# Binding the strand edge of a TseB-like domain

An exposed β-strand poses a mixed chemical problem. Its backbone needs hydrogen-bond partners, while the side chains around it, here aromatic, aliphatic and charged, each need a suitable neighbour once water is displaced. The target offering this site is the cell wall elongation regulator TseB-like domain-containing protein of Pontibacillus yanchengensis.

Target sequence, possibly a single domain of the protein: MLFFLFIYIYIQIIQDKTSTFDHSKQAAIEETPLEVTNSVTRYHGEYRYDIVAGEGVDETKGYAFVPINNKDEDIFYQMLTNTTTEQEMLSSWKSSCNGCELISIQPAIDKGNPLWELTYVDDKNRYVLDYFLMKNGDFYEQLRFKQ

Starting design, an 88-residue minibinder: DDDDLDKLLDKIDEVAKTGDPDVVVELGGRIITVARVIEAAETVDVERTPSDGSTSSDTSIIKKVVRFLFFTGRLEDIVDAAAAAEAQ

This is the structural model for those sequences.
């Protein structure tokens, strides 16, 4: 009895974090060009989003941005056809950021604009968030944290 | 941890919407108000460079500051410093 109670409690803790992911995968398939879902991550921007990574026609990679508990916000998506891909964004950033150390690159969204978020340390040891539009790699915003 | 950060960011959204001063979070084994976390995050010096199309809200920027403080292990210290200053 107690053994199964501990397993149940553990499963409930994990499911609290991911409780929306199955719904978000289904919404991505139904409302965007994605046909296959590969992963889901929570993003905390202006709204909370589940970002669904997946593939559409001809294995074209893309993202769906599913708002969580915000009934008035639309689902957004970006298929990576004729866009700035992750690899292209990294190459462009590496060319322009001398002496920088990348921490991560990941999808983001702000006001319905799919973005690449690059997190890094610059050549003066400052923590930096760079945001570029996924659609064309144009600069969107930078936050630089002073020590 | 990732779970702790997600919960804190959710509560920051709640406080931003409702203004509720009684929303709390556990941080470092203590219970503190989320309003104090927000106030502490506002003391962090952030240089923001927007584009013409950028529309990031104050709450969005506060959450990114909290993420920064959490990642660097400075969140508890900044909250403690703000609480000590307020008690004076």
């Amino acid at each position: 009895m107690l053994f199964f109670l501990f397993i149940y409690i553990y499963i409930q803790i994990i499911q609290d974090k991911t409780s929306t992911f199955d719904h978000s995968k289904q919404a991505a398939i139904e409302e965007t060009p994605l046909e296959v879902t590969n992963s889901v991550t929570r993003y905390h921007g202006e709204y909370r989003y589940d970002i669904v990574a997946g593939e559409g026609v001809d294995e074209t990679k893309g993202y769906a941005f599913v708002p969580i508990n915000n009934k008035d916000e639309d689902i957004f998506y970006q298929m990576l056809t004729n866009t700035t891909t992750e690899q292209e964004m990294l190459s462009s950033w590496k060319s322009s950021c001398n002496g920088c150390e990348l921490i991560s690159i990941q999808p983001a969204i702000d006001k319905g604009n799919p973005l690449w978020e690059l997190t890094y340390v610059d050549d003066k040891n400052r923590y930096v968030l760079d945001y570029f539009l996924m659609k064309n790699g144009d600069f969107y915003e930078q936050l630089r944290f002073k020590q | 941890d990732d779970d702790d950060l997600d919960k804190l960011l959710d509560k920051i959204d709640e406080v931003a919407k409702t203004g509720d001063p009684d929303v709390v979070v556990e941080l470092g084994g203590r219970i503190i108000t989320v309003a104090r976390v927000i106030e502490a995050a506002e003391t962090v010096d952030v240089e923001r460079t927007p584009s013409d199309g950028s529309t990031s809200s104050d709450t969005s920027i506060i959450k990114k500051v909290v993420r920064f403080l959490f990642f660097t292990g400075r969140l508890e210290d900044i909250v403690d410093a703000a609480a000590a200053a307020e008690a004076q």

All structures and outcomes here are computed predictions, untested by experiment. Each candidate adds binder mutations to the baseline, the best design so far, and they carry forward only if they improve on it.

## The paired strand and helix 1

Candidate 1. What effect does L9D+V46W have on affinity for the target?

Result: Predicted affinity decreases. Binder position 9, in helix 1, still meets target His44, and position 46, in strand 3, still meets target Leu143 and Phe145. A partly buried charge or an oversized ring could be responsible, but the contacts do not settle it.

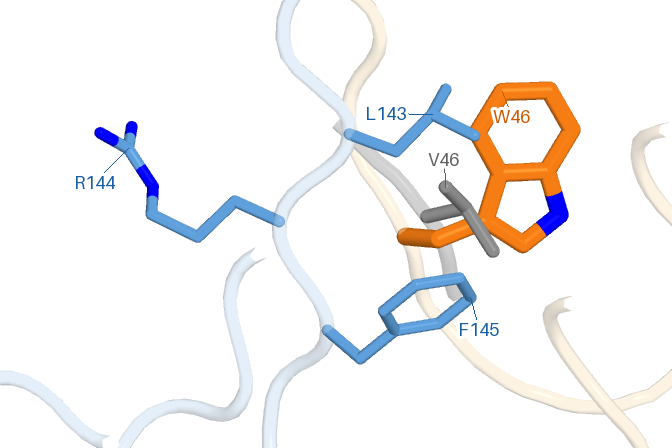
V46W beside target Leu143, Arg144 and Phe145, with the old side chain gray, the new one orange and target residues blue. Each close-up shows one of several predicted models, with close polar atoms joined by dashes; some don't hold up in repeat predictions, and the text doesn't count them.

Candidate 2. Does binding drop in the E47D variant?

Result: No, it is predicted to hold steady. Binder strand residue 47 pairs with target Arg144 through its backbone, which the shorter acid also does. Binder Asp45 loses its backbone bond to target Lys146 at no evident cost.

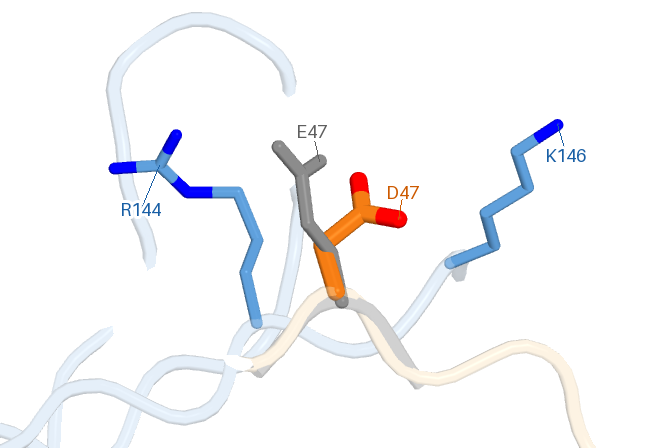
E47D with target Arg144 and Lys146.

Candidate 3. If the baseline acquires R48Y, which way does binding move?

Result: Probably nowhere; the prediction stays flat. In the binder's strand, tyrosine trades arginine's salt bridge to target Glu141 for a hydrogen bond and still lies against target Leu143. Binder Lys64 picks up a salt bridge to that glutamate, perhaps compensating, while losing its hydrogen bond to target Tyr131.

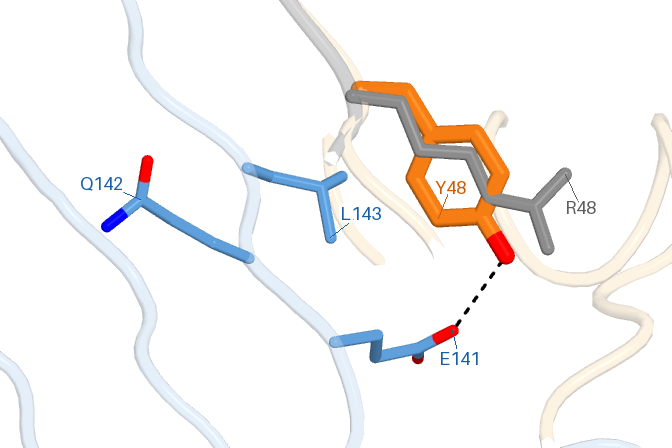
R48Y with target Glu141, Gln142 and Leu143.

Candidate 4. Could E47Q give the binder a tighter hold?

Result: No, the modelled hold stays similar. The neutral amide keeps the backbone pairing with target Arg144, suggesting that a negative charge adds little here.

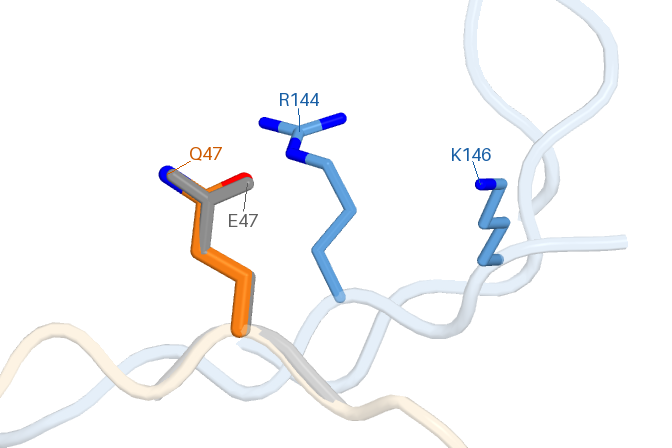
E47Q beside target Arg144 and Lys146.

Candidate 5. How does D6N affect affinity?

Result: No discernible effect is predicted. In binder helix 1, Asp6 hydrogen-bonds to target His44, whereas asparagine only brushes target Arg42 and His44. That bond appears dispensable in this baseline.

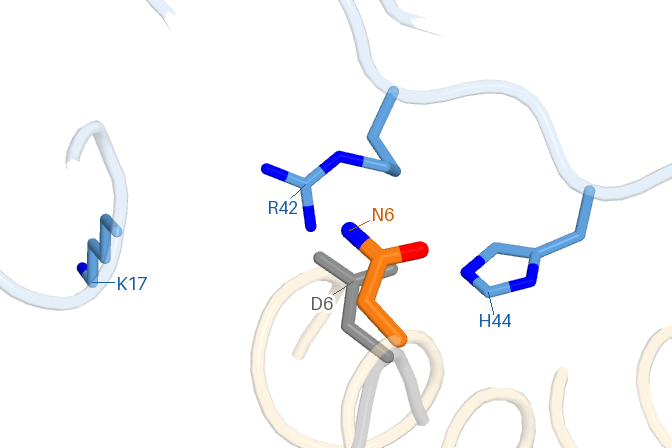
D6N with target Lys17, Arg42 and His44.

Candidate 6. Does binding drop with D2E+T49N?

Result: No, computed binding holds steady. Binder residue 2, in helix 1, gives up a marginal contact with target Lys17. In the strand, binder Asn49 loses threonine's contact with target Phe139, but keeps the backbone pairing with target Gln142 and adds a hydrogen bond to it, possibly an even trade.

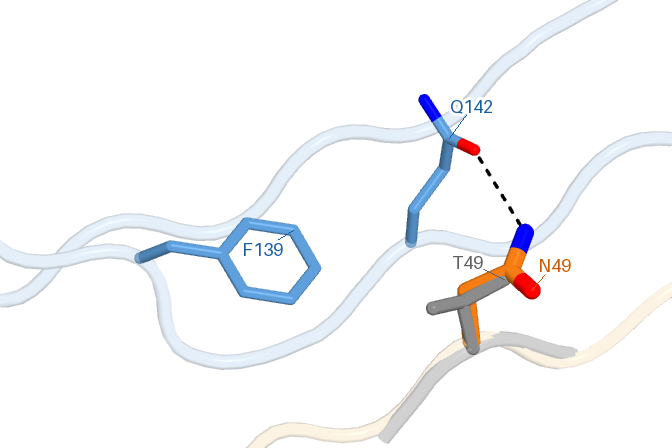
T49N with target Phe139 and Gln142.

Candidate 7. Where would binding go if the baseline took on R48Y+R67Y?

Result: It is expected to stay flat. Binder Tyr48 again hydrogen-bonds to target Glu141. In helix 3, binder Tyr67 forfeits arginine's salt bridge to target Glu117 and merely grazes target His44. Since R48Y alone is neutral, the bridge to Glu117 seems to contribute little.

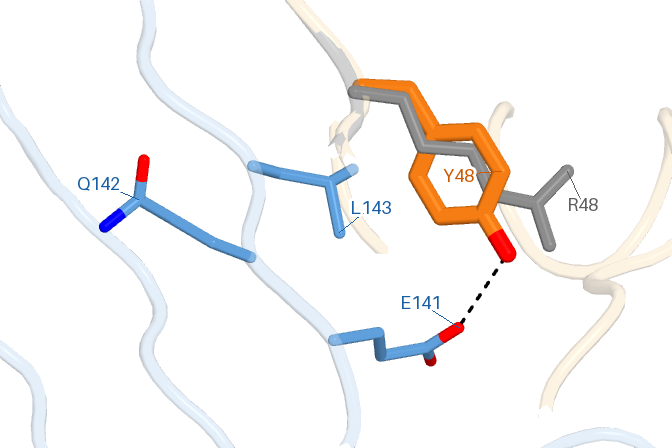
R48Y beside target Glu141, Gln142 and Leu143.

Candidate 8. Could D45Q tighten the hold?

Result: No, the predicted hold is similar. This binder loop residue keeps its backbone bond to target Lys146 and still rests against it. Neither interaction requires a charge.

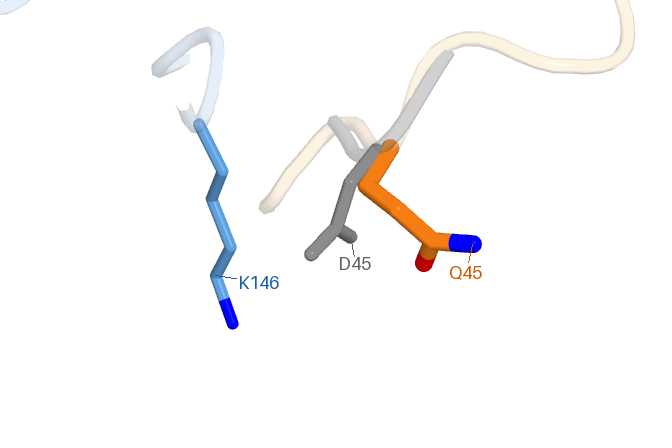
D45Q with target Lys146.

Candidate 9. What does E47K+S60A do to affinity?

Result: Predicted affinity increases, and both mutations enter the baseline. In helix 3, binder Ala60 settles against target Glu46, which serine only skims. Binder Lys47 keeps its backbone pairing with target Arg144 despite bringing like charges together. Elsewhere, binder Ser57 also meets target Glu46, and binder Lys17 bonds to the backbone of target Asn69. Alanine's preference for helices and its closer fit may help, but neither mutation is tried alone, so the credit cannot be assigned.

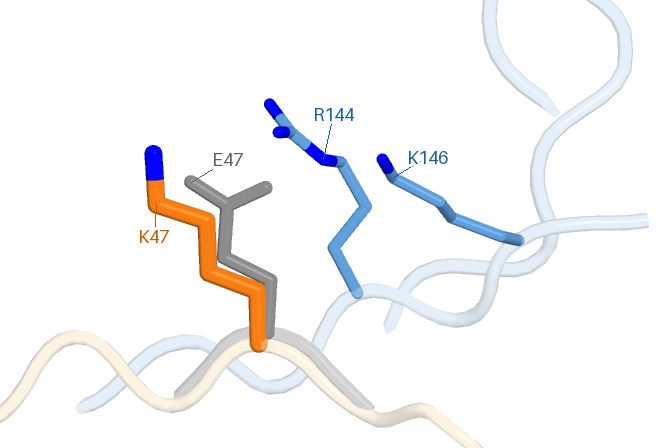
E47K with target Arg144 and Lys146.

Candidate 10. Does binding drop in the D13E variant?

Result: No, it is predicted to climb, and D13E joins the baseline. In helix 1, binder Asp13 rests against target Arg48. Glutamate instead lies against target Tyr47 and hydrogen-bonds to the backbone of target Arg48. The charge is unchanged, so the extra methylene probably supplies useful reach. Binder Asp10 also gains a bond to target Asn69, and binder Lys63 to the backbone of target Glu46.

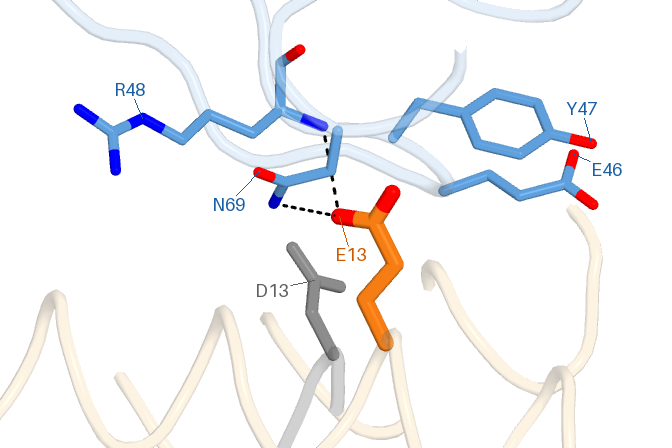
D13E with target Glu46, Tyr47, Arg48 and Asn69.

## Helix 3 and the aromatic patch

Candidate 11. If the baseline acquires F68Y, which way does binding move?

Result: Probably nowhere, according to the prediction. Either ring at binder position 68 sits against target Tyr127 and Phe145. The hydroxyl adds a bond to the backbone of target Lys146, which may only repay the cost of leaving water.

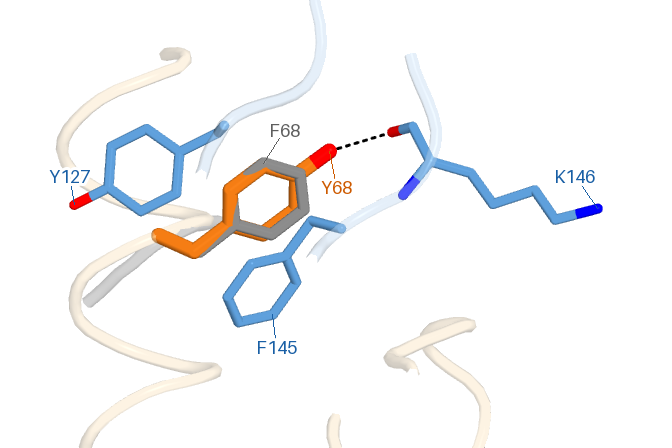
F68Y with target Tyr127, Phe145 and Lys146.

Candidate 12. Could K17R+F68Y give a tighter hold?

Result: No, the computed hold stays similar. Binder Tyr68 behaves as before, while binder Arg17, in helix 1, loses lysine's bond to the backbone of target Asn69. With F68Y neutral alone, that bond looks minor.

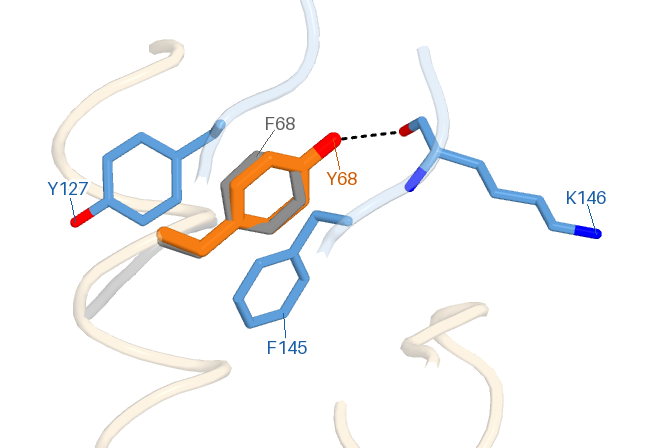
F68Y beside target Tyr127, Phe145 and Lys146.

Candidate 13. What is the effect of D45Y+F68D on affinity?

Result: Modelled affinity decreases. Binder Tyr45 loses the salt bridge that aspartate makes to target Lys146 in this baseline, leaving only glancing contacts. Binder Asp68 still meets target Tyr127 but no longer Phe145. Putting a charge on an aromatic surface is plausibly costly, though either mutation could cause the decline.

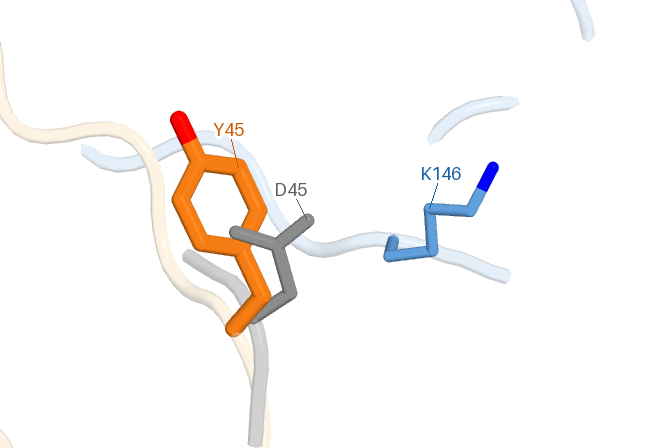
D45Y with target Lys146.

Candidate 14. Does binding drop with D58S?

Result: No, it is expected to hold steady. Neither side chain at this position in binder helix 3 makes lasting contact with the target. Binder Lys63 loses its bond to the backbone of target Glu46 without apparent penalty.

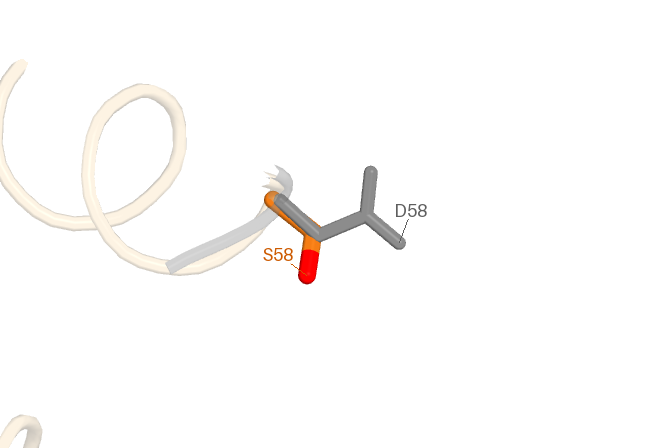
D58S, with no target residue near enough to draw.

Candidate 15. Which way would P50N+F71V move binding?

Result: Most likely neither way; predicted binding is flat. In the strand, binder Asn50 gains a hydrogen bond to target Glu141, which proline hardly reaches. In helix 3, the smaller binder Val71 keeps contact with target Tyr127 but loses Ile103. The changes may cancel, or both may be small.

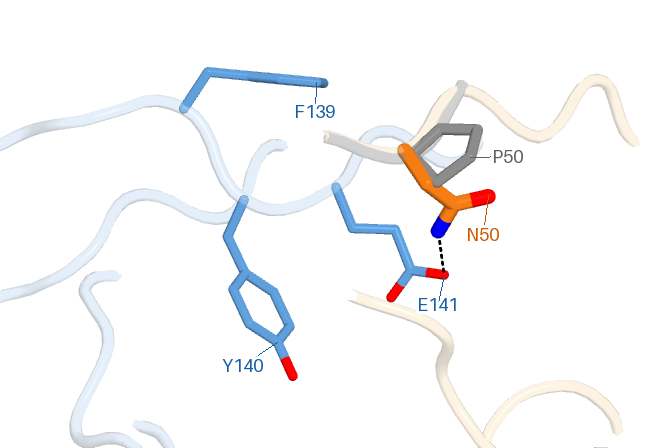
P50N with target Phe139, Tyr140 and Glu141.

## The loops and the face of the sheet

Candidate 16. Could S51Q+K63N tighten the hold?

Result: No, a looser hold is predicted. Binder loop residue Ser51 nestles against target Phe139 and Tyr140, bonding to the latter's backbone through both its own backbone and its hydroxyl. Glutamine loses all of this. In helix 3, binder Asn63 meets target His44 and keeps the bond to the backbone of target Gly45, but not Glu46. Losing the serine's close fit is a plausible cause, though it is not isolated.

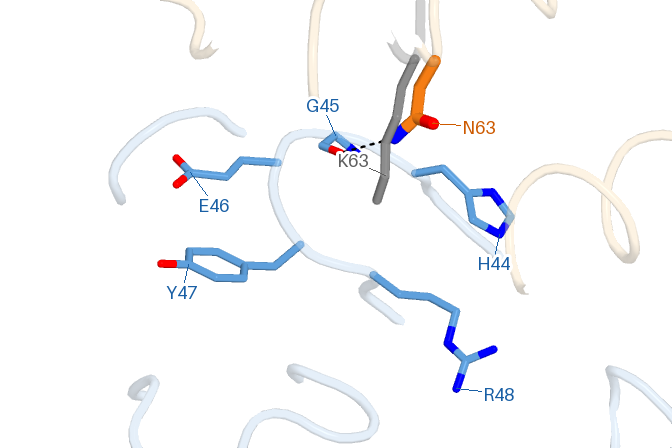
K63N with target His44, Gly45 and Glu46 and their neighbours.

Candidate 17. How does T55Y+K63H affect affinity?

Result: Computed affinity decreases. Binder loop residue 55 stays at the fringe of target Asp110, Lys111 and Tyr140. Binder His63, like asparagine, meets target His44 and loses the bond to Glu46, a loss that candidate 14 tolerates. In both candidates that replace Lys63, however, binder Asp6 also loses its bond to target His44, and binder Asp10 switches from target Asn69 to His44. This rearrangement may matter, although the accompanying mutations leave the cause open.

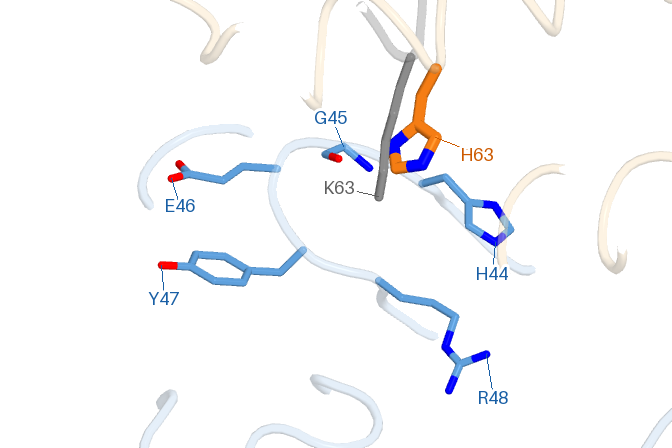
K63H with target His44, Gly45 and Glu46 and their neighbours.

Candidate 18. Does binding drop in the R48K variant?

Result: Yes, it is predicted to drop. Binder Lys48 still lies against target Glu141 and Leu143, but the salt bridge is gone. Tyrosine, tolerated in an earlier baseline, keeps a hydrogen bond to that glutamate. Reaching it with a polar group therefore seems to matter more than carrying a positive charge.

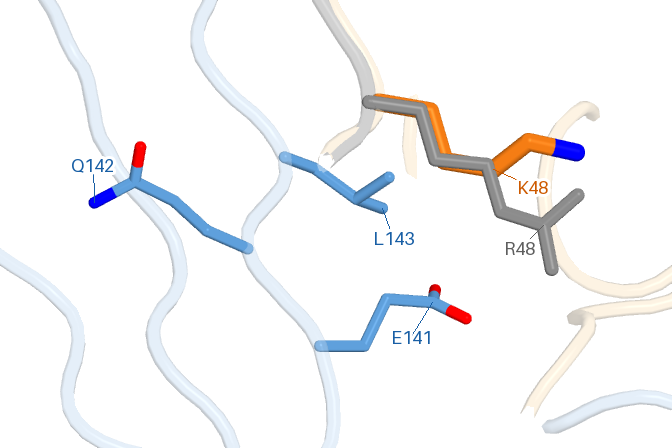
R48K with target Glu141, Gln142 and Leu143.

Candidate 19. If the baseline acquires K64P, where does binding go?

Result: Steeply downward, the prediction says. Binder Lys64 stretches across target Leu129, Tyr131 and Leu143 and hydrogen-bonds to Tyr131. Proline retains only the Leu143 contact. It also lacks a backbone amide hydrogen, so it probably distorts helix 3 as well as uncovering this surface.

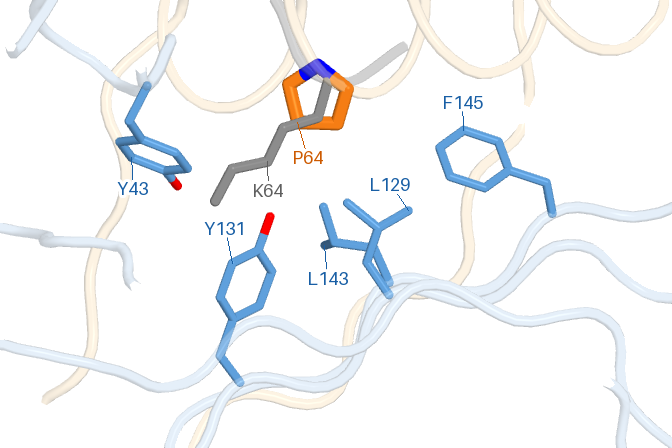
K64P with target Tyr43, Leu129, Tyr131, Leu143 and Phe145.

## The whole interface

The best design is candidate 10, which carries D13E+E47K+S60A. It is predicted to bind better than the starting design, and its interface is modelled with confidence.

Final sequence: DDDDLDKLLDKIEEVAKTGDPDVVVELGGRIITVARVIEAAETVDVKRTPSDGSTSSDTAIIKKVVRFLFFTGRLEDIVDAAAAAEAQ

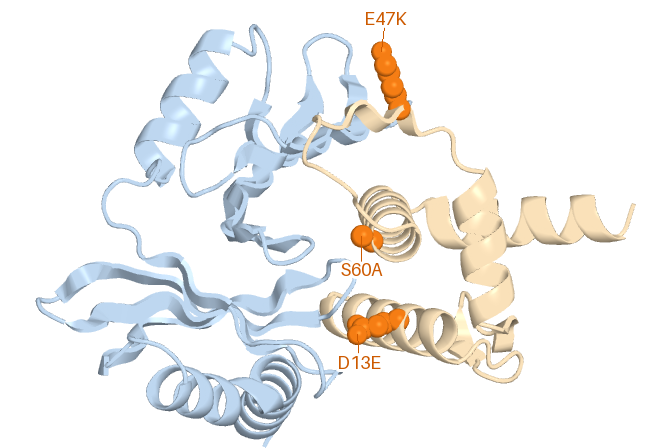
The final complex, with the target pale blue, the binder pale orange and the side chains changed by D13E+E47K+S60A as orange spheres.

The predictions favor a binder whose residues 47, 49 and 51 pair by backbone with target Arg144, Gln142 and Tyr140. Position 47 accepts acidic or neutral side chains, and lysine alongside Ala60, while a compact serine appears to suit position 51. Position 48 does best with a side chain that can bond to target Glu141, as arginine and tyrosine do.

In binder helix 3, they favor the long Lys64 across target Leu129, Tyr131 and Leu143, and an aromatic ring at 68 against target Tyr127 and Phe145. Binder Ala60 and Lys63 fit beside the target's Gly45 and Glu46, although neither is tested alone. In helix 1, glutamate at 13 is preferred to aspartate, apparently for its reach to target Tyr47 and the Arg48 backbone.

The predictions argue most strongly against proline at binder position 64, and also against lysine at 48 and the pairs L9D+V46W, D45Y+F68D, S51Q+K63N and T55Y+K63H. They favor keeping the strand paired and the nonpolar face covered, and an added hydrogen bond does not by itself promise a gain.